The binder studied here, an antibody Fv, covers a surface of a leucine-rich repeat-containing protein from Ruminococcus albus that is built from neighboring loops, with exposed aromatic side chains bordered by charged and polar ones. All structures are models, and every effect on binding is a prediction obtained by scoring the modelled interface rather than by measurement.

Target sequence: MPSSLRELSAGAFANTSIKEIELPEGMTKIDDFAFAFSYQLEKVTLPDSIEEIDEGAFYSCPKLKEINVPEGLKKIRSNAFVKSGLSDEQKQAFFDKAEEVK

Starting design: VH: QVQLVQSGAEVKKPGSSVKVSCKASGGSISDYIISWVRQAPGQGLEWMGGIILLLGRTNYAQKFQGRVTITADESTSTAYMELSSLRSEDTAVYYCARLYDYDESDSEPGAIVLDIWGQGTTVTVSS VL: QSALTQPASVSASPGQSITISCTGTSSDIGGSNSVSWYQQHPGKAPKLLIFDVSKRASGVSHRFSGSKSGNTASLTISGLQAEDEADYYCSSIAYFTSVVFGTGTKVTVL

In silico complex, binder last:
Amino acid sequence: MPSSLRELSAGAFANTSIKEIELPEGMTKIDDFAFAFSYQLEKVTLPDSIEEIDEGAFYSCPKLKEINVPEGLKKIRSNAFVKSGLSDEQKQAFFDKAEEVK
Amino acid sequence: QVQLVQSGAEVKKPGSSVKVSCKASGGSISDYIISWVRQAPGQGLEWMGGIILLLGRTNYAQKFQGRVTITADESTSTAYMELSSLRSEDTAVYYCARLYDYDESDSEPGAIVLDIWGQGTTVTVSS
Amino acid sequence: QSALTQPASVSASPGQSITISCTGTSSDIGGSNSVSWYQQHPGKAPKLLIFDVSKRASGVSHRFSGSKSGNTASLTISGLQAEDEADYYCSSIAYFTSVVFGTGTKVTVL
Repeated sequence: MPSSLRELSAGAFANTSIKEIELPEGMTKIDDFAFAFSYQLEKVTLPDSIEEIDEGAFYSCPKLKEINVPEGLKKIRSNAFVKSGLSDEQKQAFFDKAEEVK
Repeated sequence: QVQLVQSGAEVKKPGSSVKVSCKASGGSISDYIISWVRQAPGQGLEWMGGIILLLGRTNYAQKFQGRVTITADESTSTAYMELSSLRSEDTAVYYCARLYDYDESDSEPGAIVLDIWGQGTTVTVSS
Repeated sequence: QSALTQPASVSASPGQSITISCTGTSSDIGGSNSVSWYQQHPGKAPKLLIFDVSKRASGVSHRFSGSKSGNTASLTISGLQAEDEADYYCSSIAYFTSVVFGTGTKVTVL
């Protein structure tokens, strides 16, 4: 699998009208603002291969209520879910799982 | 009824810098996204960059990368745009504008638009 | 990369209808519902007319309507009036907060 297919590029799904998405197996990184301003996004399924969730990856996703914590998570930015629909408990589950929170 | 009020006109020499302010009147900018757009005489609108205040994150158009710095001061509800190494082709009207974002108090789906504009600041670069 | 392409000018007589095109790519127009239109009179700041392709901003006359087909968005002004003489810009949001404007269209009322 080419390494470029293992990262969701910065802003790749920003401003989309998708409601649900399942990221493919083997993906390791969700780059800066990958889903930012996805106002209709309700559910994201992350493969356990995800190691890194970067700055503002889910910034301003107000309907996002369903997202799993990937088992392989190593690094996450503390601002990844600002203005998301996730509860503080849901956000904390990501922060507790990650080896590094920046 | 929020308004964006910009600083006054500037006359600058080539090689210098200019810093334009954009103050929110009647509200706070703490959860705004502020964009900067310029318009040279007789030309179209050109996006320069912006700042997401909640994140402190800036985003710049490639053309201006390295010459533009956008900052904000939440305590004074003021955003700033500084453009350095000025040239005559930087002569333009510079606008700040709010990029509207979804607000949880809004019952409608969010939209991304430049809905509130400042009055503009004329910057003239001449010898 | 790219200003969105608009005709430089369009003219018509009062009461007629005009359509202004705004052509981009699948990444800025075709795949996005973040298309907006702005009206700018001489010496004034732009004013939002249309957002999300076809929604009118508050207080905007129903004479203004927006649509999109493929990689081209369109602004239609029906019942053209003297005060509609202005410059018109489309825009799209590319990658979260990056704004791409169209080249602008000067509308002249004959």

Binder residues are marked HC (heavy chain) or LC (light chain) and numbered sequentially along each chain, not by an antibody scheme. Residues without a chain label belong to the target.

At the start, Phe37 is surrounded by HC Ile33, HC Ile112, LC Phe96 and LC Thr97. CDR-H2 lies over Phe33, Tyr59 and Val82 and pairs HC Arg57 with Asp32 and Glu55, while HC Asp101 in CDR-H3 meets Tyr39, Ser60 and Lys83. Each mutant is built on and compared with the baseline, the best design up to that point.

## Mutant 1: HC L54R + HC P109A

Together, HC L54R + HC P109A are predicted to be neutral, and the baseline stands. In CDR-H2, HC Leu54 rests against Val82 and Lys83, whereas arginine keeps Val82 and trades Lys83 for Tyr59. Its aliphatic stem may supply much the same nonpolar contact as leucine. At HC 109 in CDR-H3, proline and alanine both only graze Gln40.

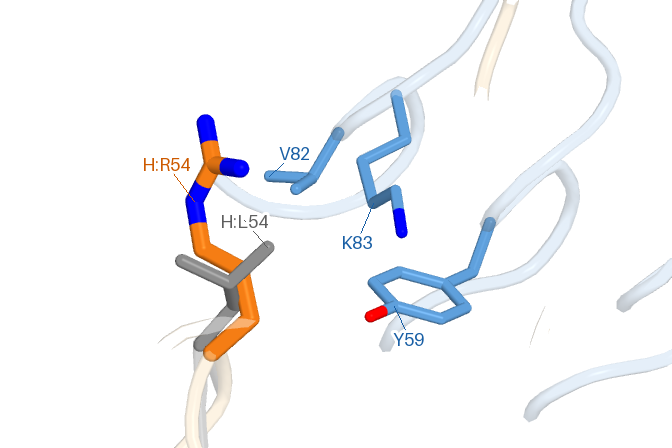
HC L54R near Tyr59, Val82 and Lys83, with the old side chain in gray, the new one in orange and target residues in blue. The close-ups each come from a single predicted structure, whose polar contacts are dashed; a bond that most other predictions lack is treated as absent in the text.

## Mutant 2: HC I52Y

HC I52Y gives a predicted loss and is not kept. Both isoleucine and tyrosine at this CDR-H2 position contact Tyr59. Elsewhere, HC Pro109 gains contact with Gln40 and LC Ser32 with Thr16, but the salt bridge from HC Asp101 to Lys83 disappears. The bulkier ring may shift how the Fv sits on the target.

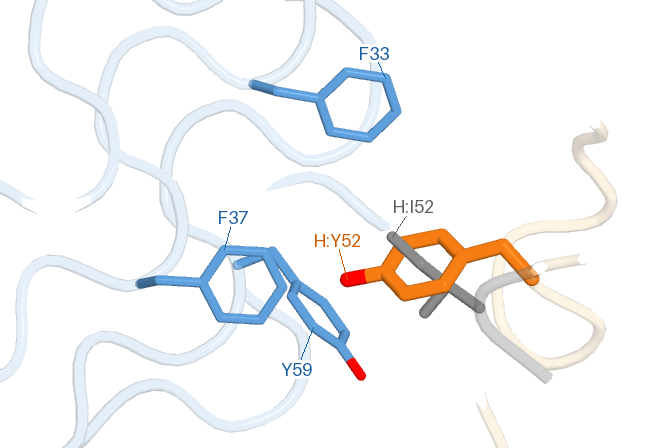
HC I52Y with Phe33, Phe37 and Tyr59.

## Mutant 3: HC L55N

HC L55N is predicted to be strongly deleterious and is discarded. HC Leu55 in CDR-H2 nestles among Phe33, Tyr59, Asn79 and Val82, but with asparagine the Fv cannot be placed reliably on the target. The two side chains are similar in size, which suggests that a polar amide is a poor match for this largely nonpolar site.

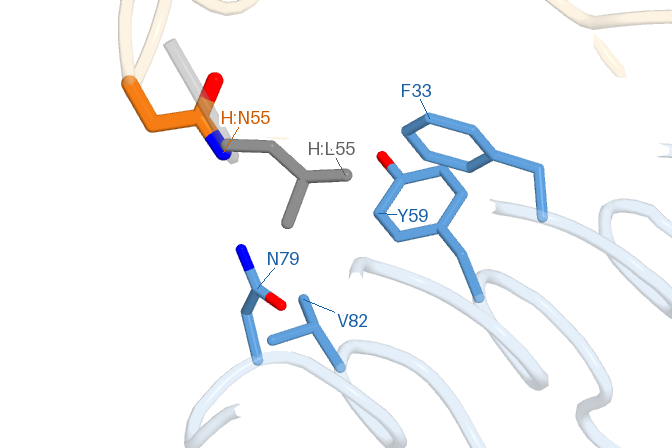
HC L55N overlaid on the baseline pose, with Phe33, Tyr59, Asn79 and Val82.

## Mutant 4: HC I112L

HC I112L is superior by the score and becomes the baseline. This CDR-H3 side chain leans on Phe37 both before and after, so the contacts do not explain the difference. Moving the branch one carbon farther from the backbone may improve the fit against the ring.

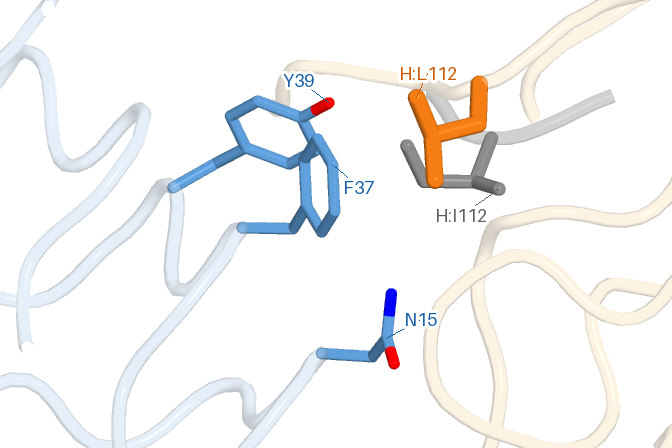
HC I112L with Asn15, Phe37 and Tyr39.

## Mutant 5: HC R57Q

A large predicted loss follows HC R57Q, and arginine stays. In the baseline, HC Arg57 of CDR-H2 forms salt bridges with Asp32 and Glu55 and lies against Phe33. The mutant yields no dependable model of the complex. Glutamine is shorter and uncharged, so it probably cannot stand in for a guanidinium group at this acidic patch.

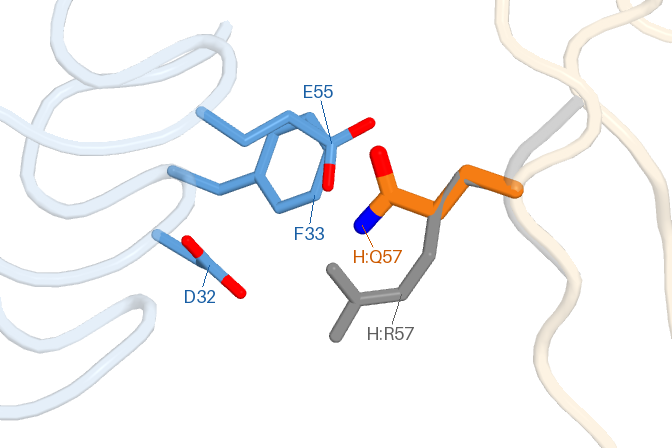
HC R57Q overlaid on the baseline pose, with Asp32, Phe33 and Glu55.

## Mutant 6: HC D101W

HC D101W is computed to be unfavorable and is dropped. HC Asp101 touches Phe37, hydrogen-bonds to Tyr39 and Ser60, and forms a salt bridge with Lys83. Tryptophan offers only packing against Tyr39, and the adjacent HC Tyr102 loses contact with Tyr39 and Pro62. The indole seems too bulky for a site that accommodates a short polar group.

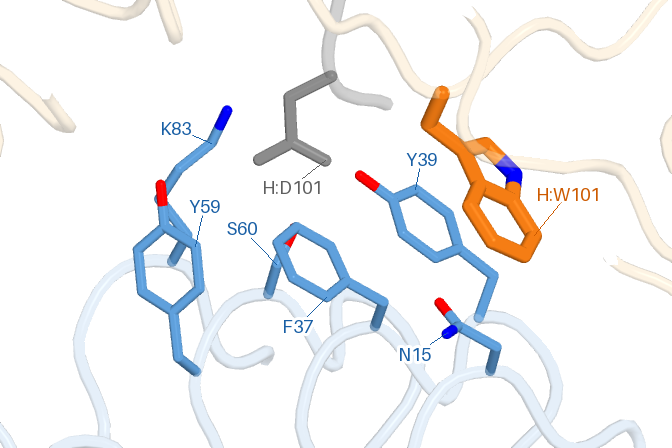
HC D101W with Asn15, Phe37, Tyr39, Tyr59, Ser60 and Lys83.

## Mutant 7: HC I52F + LC Y95S

The pair HC I52F + LC Y95S is far inferior by the score, leaving the baseline unchanged. HC Phe52 keeps the Tyr59 contact and adds Phe37. In CDR-L3, LC Tyr95 lies against Gly11, whereas serine only brushes Ala14. HC Tyr102 also parts from Tyr39 and Pro62, and LC Thr97 from Phe37. An aromatic ring at HC 52 may be poorly tolerated, as in mutant 2, but the effects of the substitutions cannot be separated.

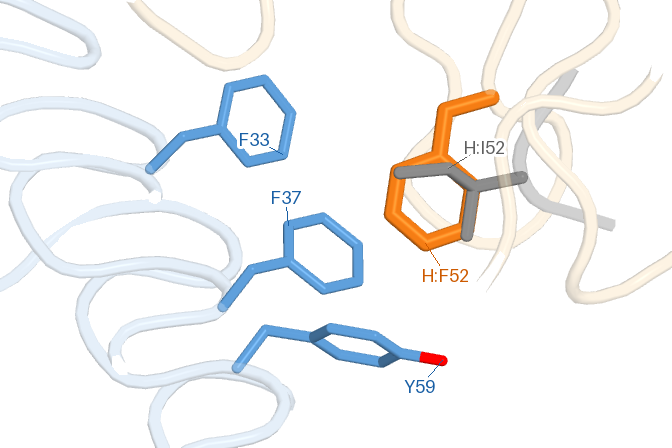
HC I52F with Phe33, Phe37 and Tyr59.

## Mutant 8: HC R57P

HC R57P is predicted to be very harmful and is rejected. Proline cannot reproduce the salt bridges to Asp32 and Glu55, and no credible binding arrangement emerges. It may also distort CDR-H2, but the similar result with glutamine points to a shared cause, the removal of the long, positively charged side chain.

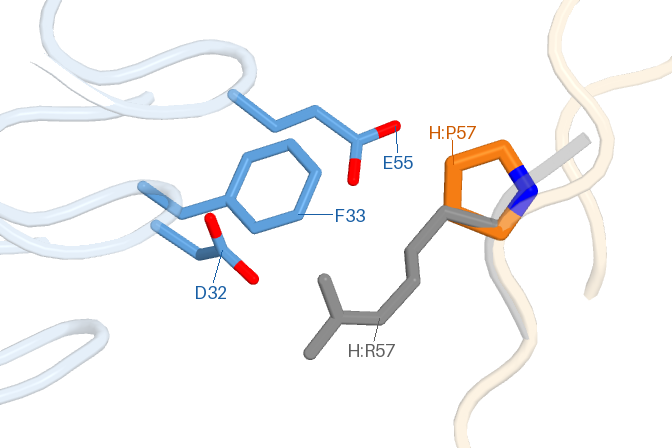
HC R57P overlaid on the baseline pose, with Asp32, Phe33 and Glu55.

## Mutant 9: HC G110S + HC A111N

HC G110S + HC A111N produce a predicted gain, and both join HC I112L in the baseline. These CDR-H3 positions are only marginally in contact with Tyr39 before and after, but neighboring HC Pro109 now settles against its ring. The effect may be indirect, since replacing glycine restricts the backbone and the new polar groups could steady the loop. Neither substitution can be credited alone.

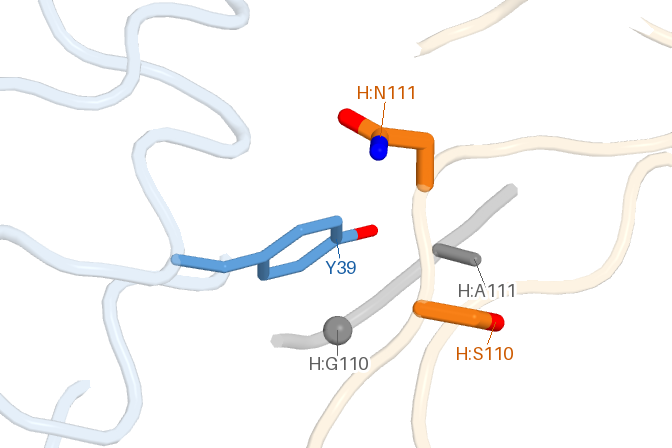
HC G110S + HC A111N beside Tyr39.

## Mutant 10: HC I52P + HC L54I

Combined, HC I52P + HC L54I are computed to be highly unfavorable, and neither is retained. HC Pro52 gives up Tyr59 and makes no consistent target contact, while the side chain at HC 54 moves from Lys83 to Tyr59. HC Leu55 loses Asn79 and Val82, and the salt bridge between HC Glu108 and Lys63 breaks. Proline plausibly reshapes CDR-H2, although the new isoleucine may contribute.

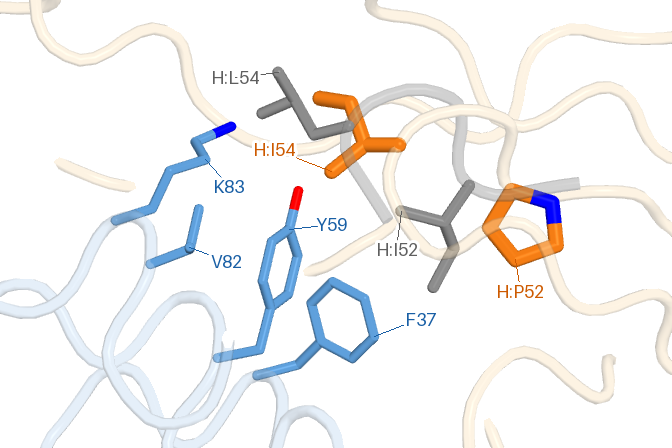
HC I52P + HC L54I with Phe37, Tyr59, Val82 and Lys83.

## Mutant 11: HC D101Q + LC Y95F

HC D101Q + LC Y95F are inferior by the score and are set aside. HC Gln101 preserves the hydrogen bond to Ser60 but not the interactions of aspartate with Phe37, Tyr39 and Lys83. LC Phe95 rests on Gly11, whereas the baseline tyrosine only skims Asn15. HC Asn111 gains packing and a hydrogen bond with Tyr39, but HC Tyr102 loses Tyr39, Pro62 and a backbone hydrogen bond to Lys83. As with tryptophan, a longer side chain at HC 101 may displace its neighbor, though the LC substitution could share responsibility.

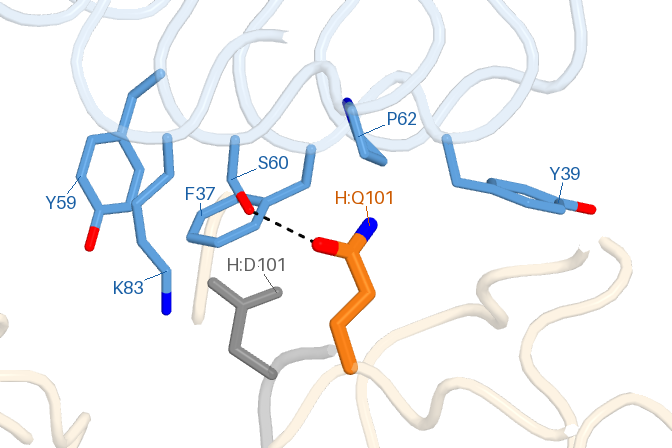
HC D101Q with Phe37, Tyr39, Tyr59, Ser60, Pro62 and Lys83.

## Mutant 12: LC F96L

LC F96L is predicted to be harmless but offers no advantage, so phenylalanine remains. LC Phe96 in CDR-L3 contacts Phe33, Ala36 and Phe37 and makes a backbone hydrogen bond to Asn15. Leucine retains only Phe33, while HC Pro109 gains contact with Lys63. The contacts do not clearly explain this tolerance, but a smaller hydrophobic side chain appears sufficient.

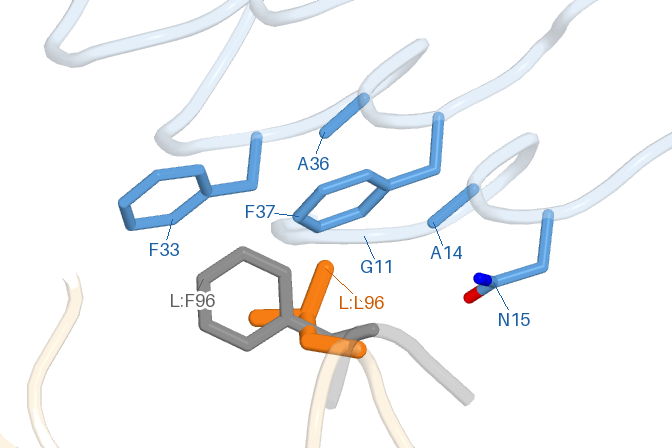
LC F96L with Gly11, Ala14, Asn15, Phe33, Ala36 and Phe37.

## Mutant 13: HC L54K

With HC L54K there is no appreciable predicted change, and the baseline is kept. Leucine here touches Lys83, and lysine touches both Val82 and Lys83. As with arginine in mutant 1, the hydrocarbon stem probably provides the contact while the charged tip remains in solvent.

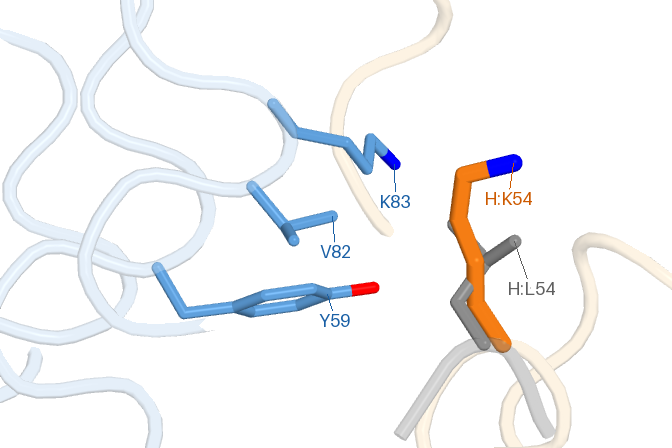
HC L54K with Tyr59, Val82 and Lys83.

## Mutant 14: HC L55A

HC L55A is predicted to be deleterious and is not adopted. Alanine contacts Phe33 and Glu55 but no longer reaches Tyr59, Asn79 or Val82. HC Ile52 switches from Tyr59 to Phe33, HC Leu54 loses Lys83, and HC Arg57 loses its salt bridge to Glu55. A methyl group likely underfills the site, although the predicted penalty is milder than that for polar asparagine on the starting design.

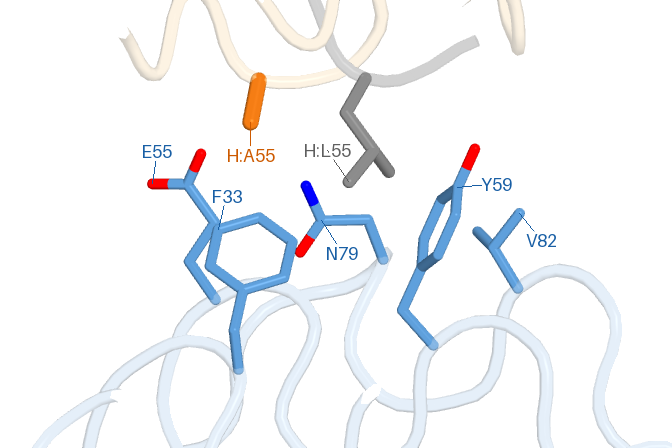
HC L55A with Phe33, Glu55, Tyr59, Asn79 and Val82.

## Mutant 15: HC L55F

HC L55F is predicted to be beneficial and is added to the baseline. Phenylalanine keeps Phe33, Tyr59 and Asn79, gives up Val82, and extends to Glu55 and Gly56. HC Ile52 also gains Phe37. These changes come at the expense of the contacts of HC Leu54 with Lys83 and LC Phe96 with Ala36, and of the HC Arg57 salt bridge to Glu55. Taken with the asparagine and alanine results, this suggests that the site rewards nonpolar bulk, with a flat ring fitting well between Phe33 and Tyr59.

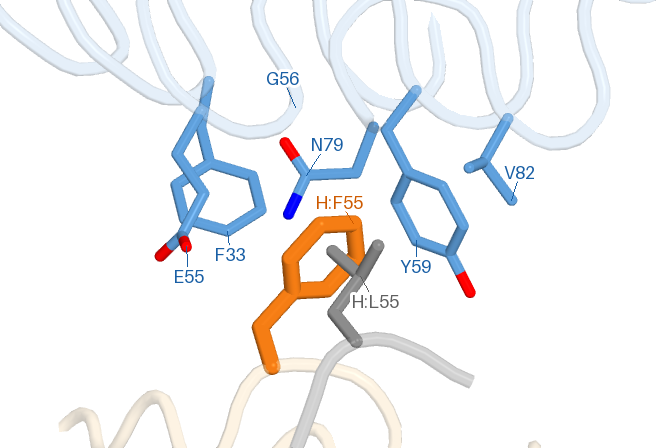
HC L55F with Phe33, Glu55, Gly56, Tyr59, Asn79 and Val82.

## Mutant 16: HC D101N + LC T97I

HC D101N + LC T97I are predicted to be neutral overall and are not carried forward. HC Asn101 stays against Tyr39 but lacks the Ser60 hydrogen bond and the Lys83 salt bridge. At LC 97 in CDR-L3, isoleucine contacts Phe37 as threonine does. HC Asp31 now pairs with Lys83, HC Ile52 gains Phe33 and HC Leu54 gains Tyr59, while HC Pro109 loses Pro62 and LC Phe96 loses Phe37. The replacement salt bridge may compensate, or the substitutions may offset each other. In either case, a charge at HC 101 does not appear indispensable.

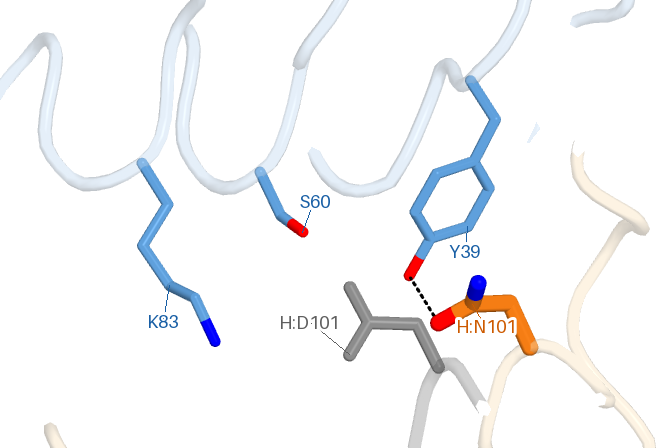
HC D101N with Tyr39, Ser60 and Lys83.

## Final design

The best design overall is mutant 15, which carries HC L55F + HC G110S + HC A111N + HC I112L. It is far superior to the starting design by the score, and its interface is modelled with confidence.

Final sequence: VH: QVQLVQSGAEVKKPGSSVKVSCKASGGSISDYIISWVRQAPGQGLEWMGGIILLFGRTNYAQKFQGRVTITADESTSTAYMELSSLRSEDTAVYYCARLYDYDESDSEPSNLVLDIWGQGTTVTVSS VL: QSALTQPASVSASPGQSITISCTGTSSDIGGSNSVSWYQQHPGKAPKLLIFDVSKRASGVSHRFSGSKSGNTASLTISGLQAEDEADYYCSSIAYFTSVVFGTGTKVTVL

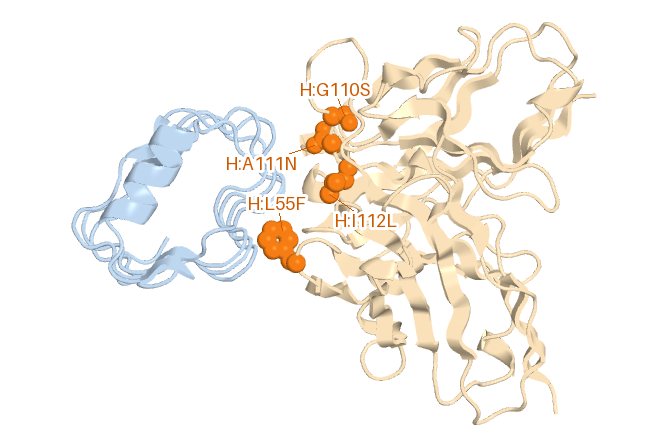
The whole final complex, with the target in pale blue, the binder in pale orange and side chains that differ from the start as orange spheres.

## What the predictions favor

The predictions favor hydrophobic coverage of the target's aromatic residues. HC 55 calls for a large nonpolar side chain between Phe33 and Tyr59, with phenylalanine the best of those tried. Phe37 is enclosed by HC Ile33, HC Ile52, LC Phe96, LC Thr97 and HC 112, where leucine is preferred to isoleucine. HC Ser110 and HC Asn111 are favored as a pair, perhaps because they help seat HC Pro109 on Tyr39.

At the charged border, the predictions favor arginine at HC 57, which in the final model pairs with Asp32 and lies against Phe33. HC 101 appears to suit a short polar side chain, with aspartate engaging Ser60 and Lys83, and asparagine tolerated alongside LC T97I. HC 54 accepts long basic side chains and LC 96 accepts leucine, without predicted benefit.

The changes to avoid are a small or polar residue at HC 55, removal of HC Arg57, and bulk at HC 101. HC 52 is best left as isoleucine, since every mutant with an aromatic residue or proline there shows a predicted loss, although only tyrosine is examined alone.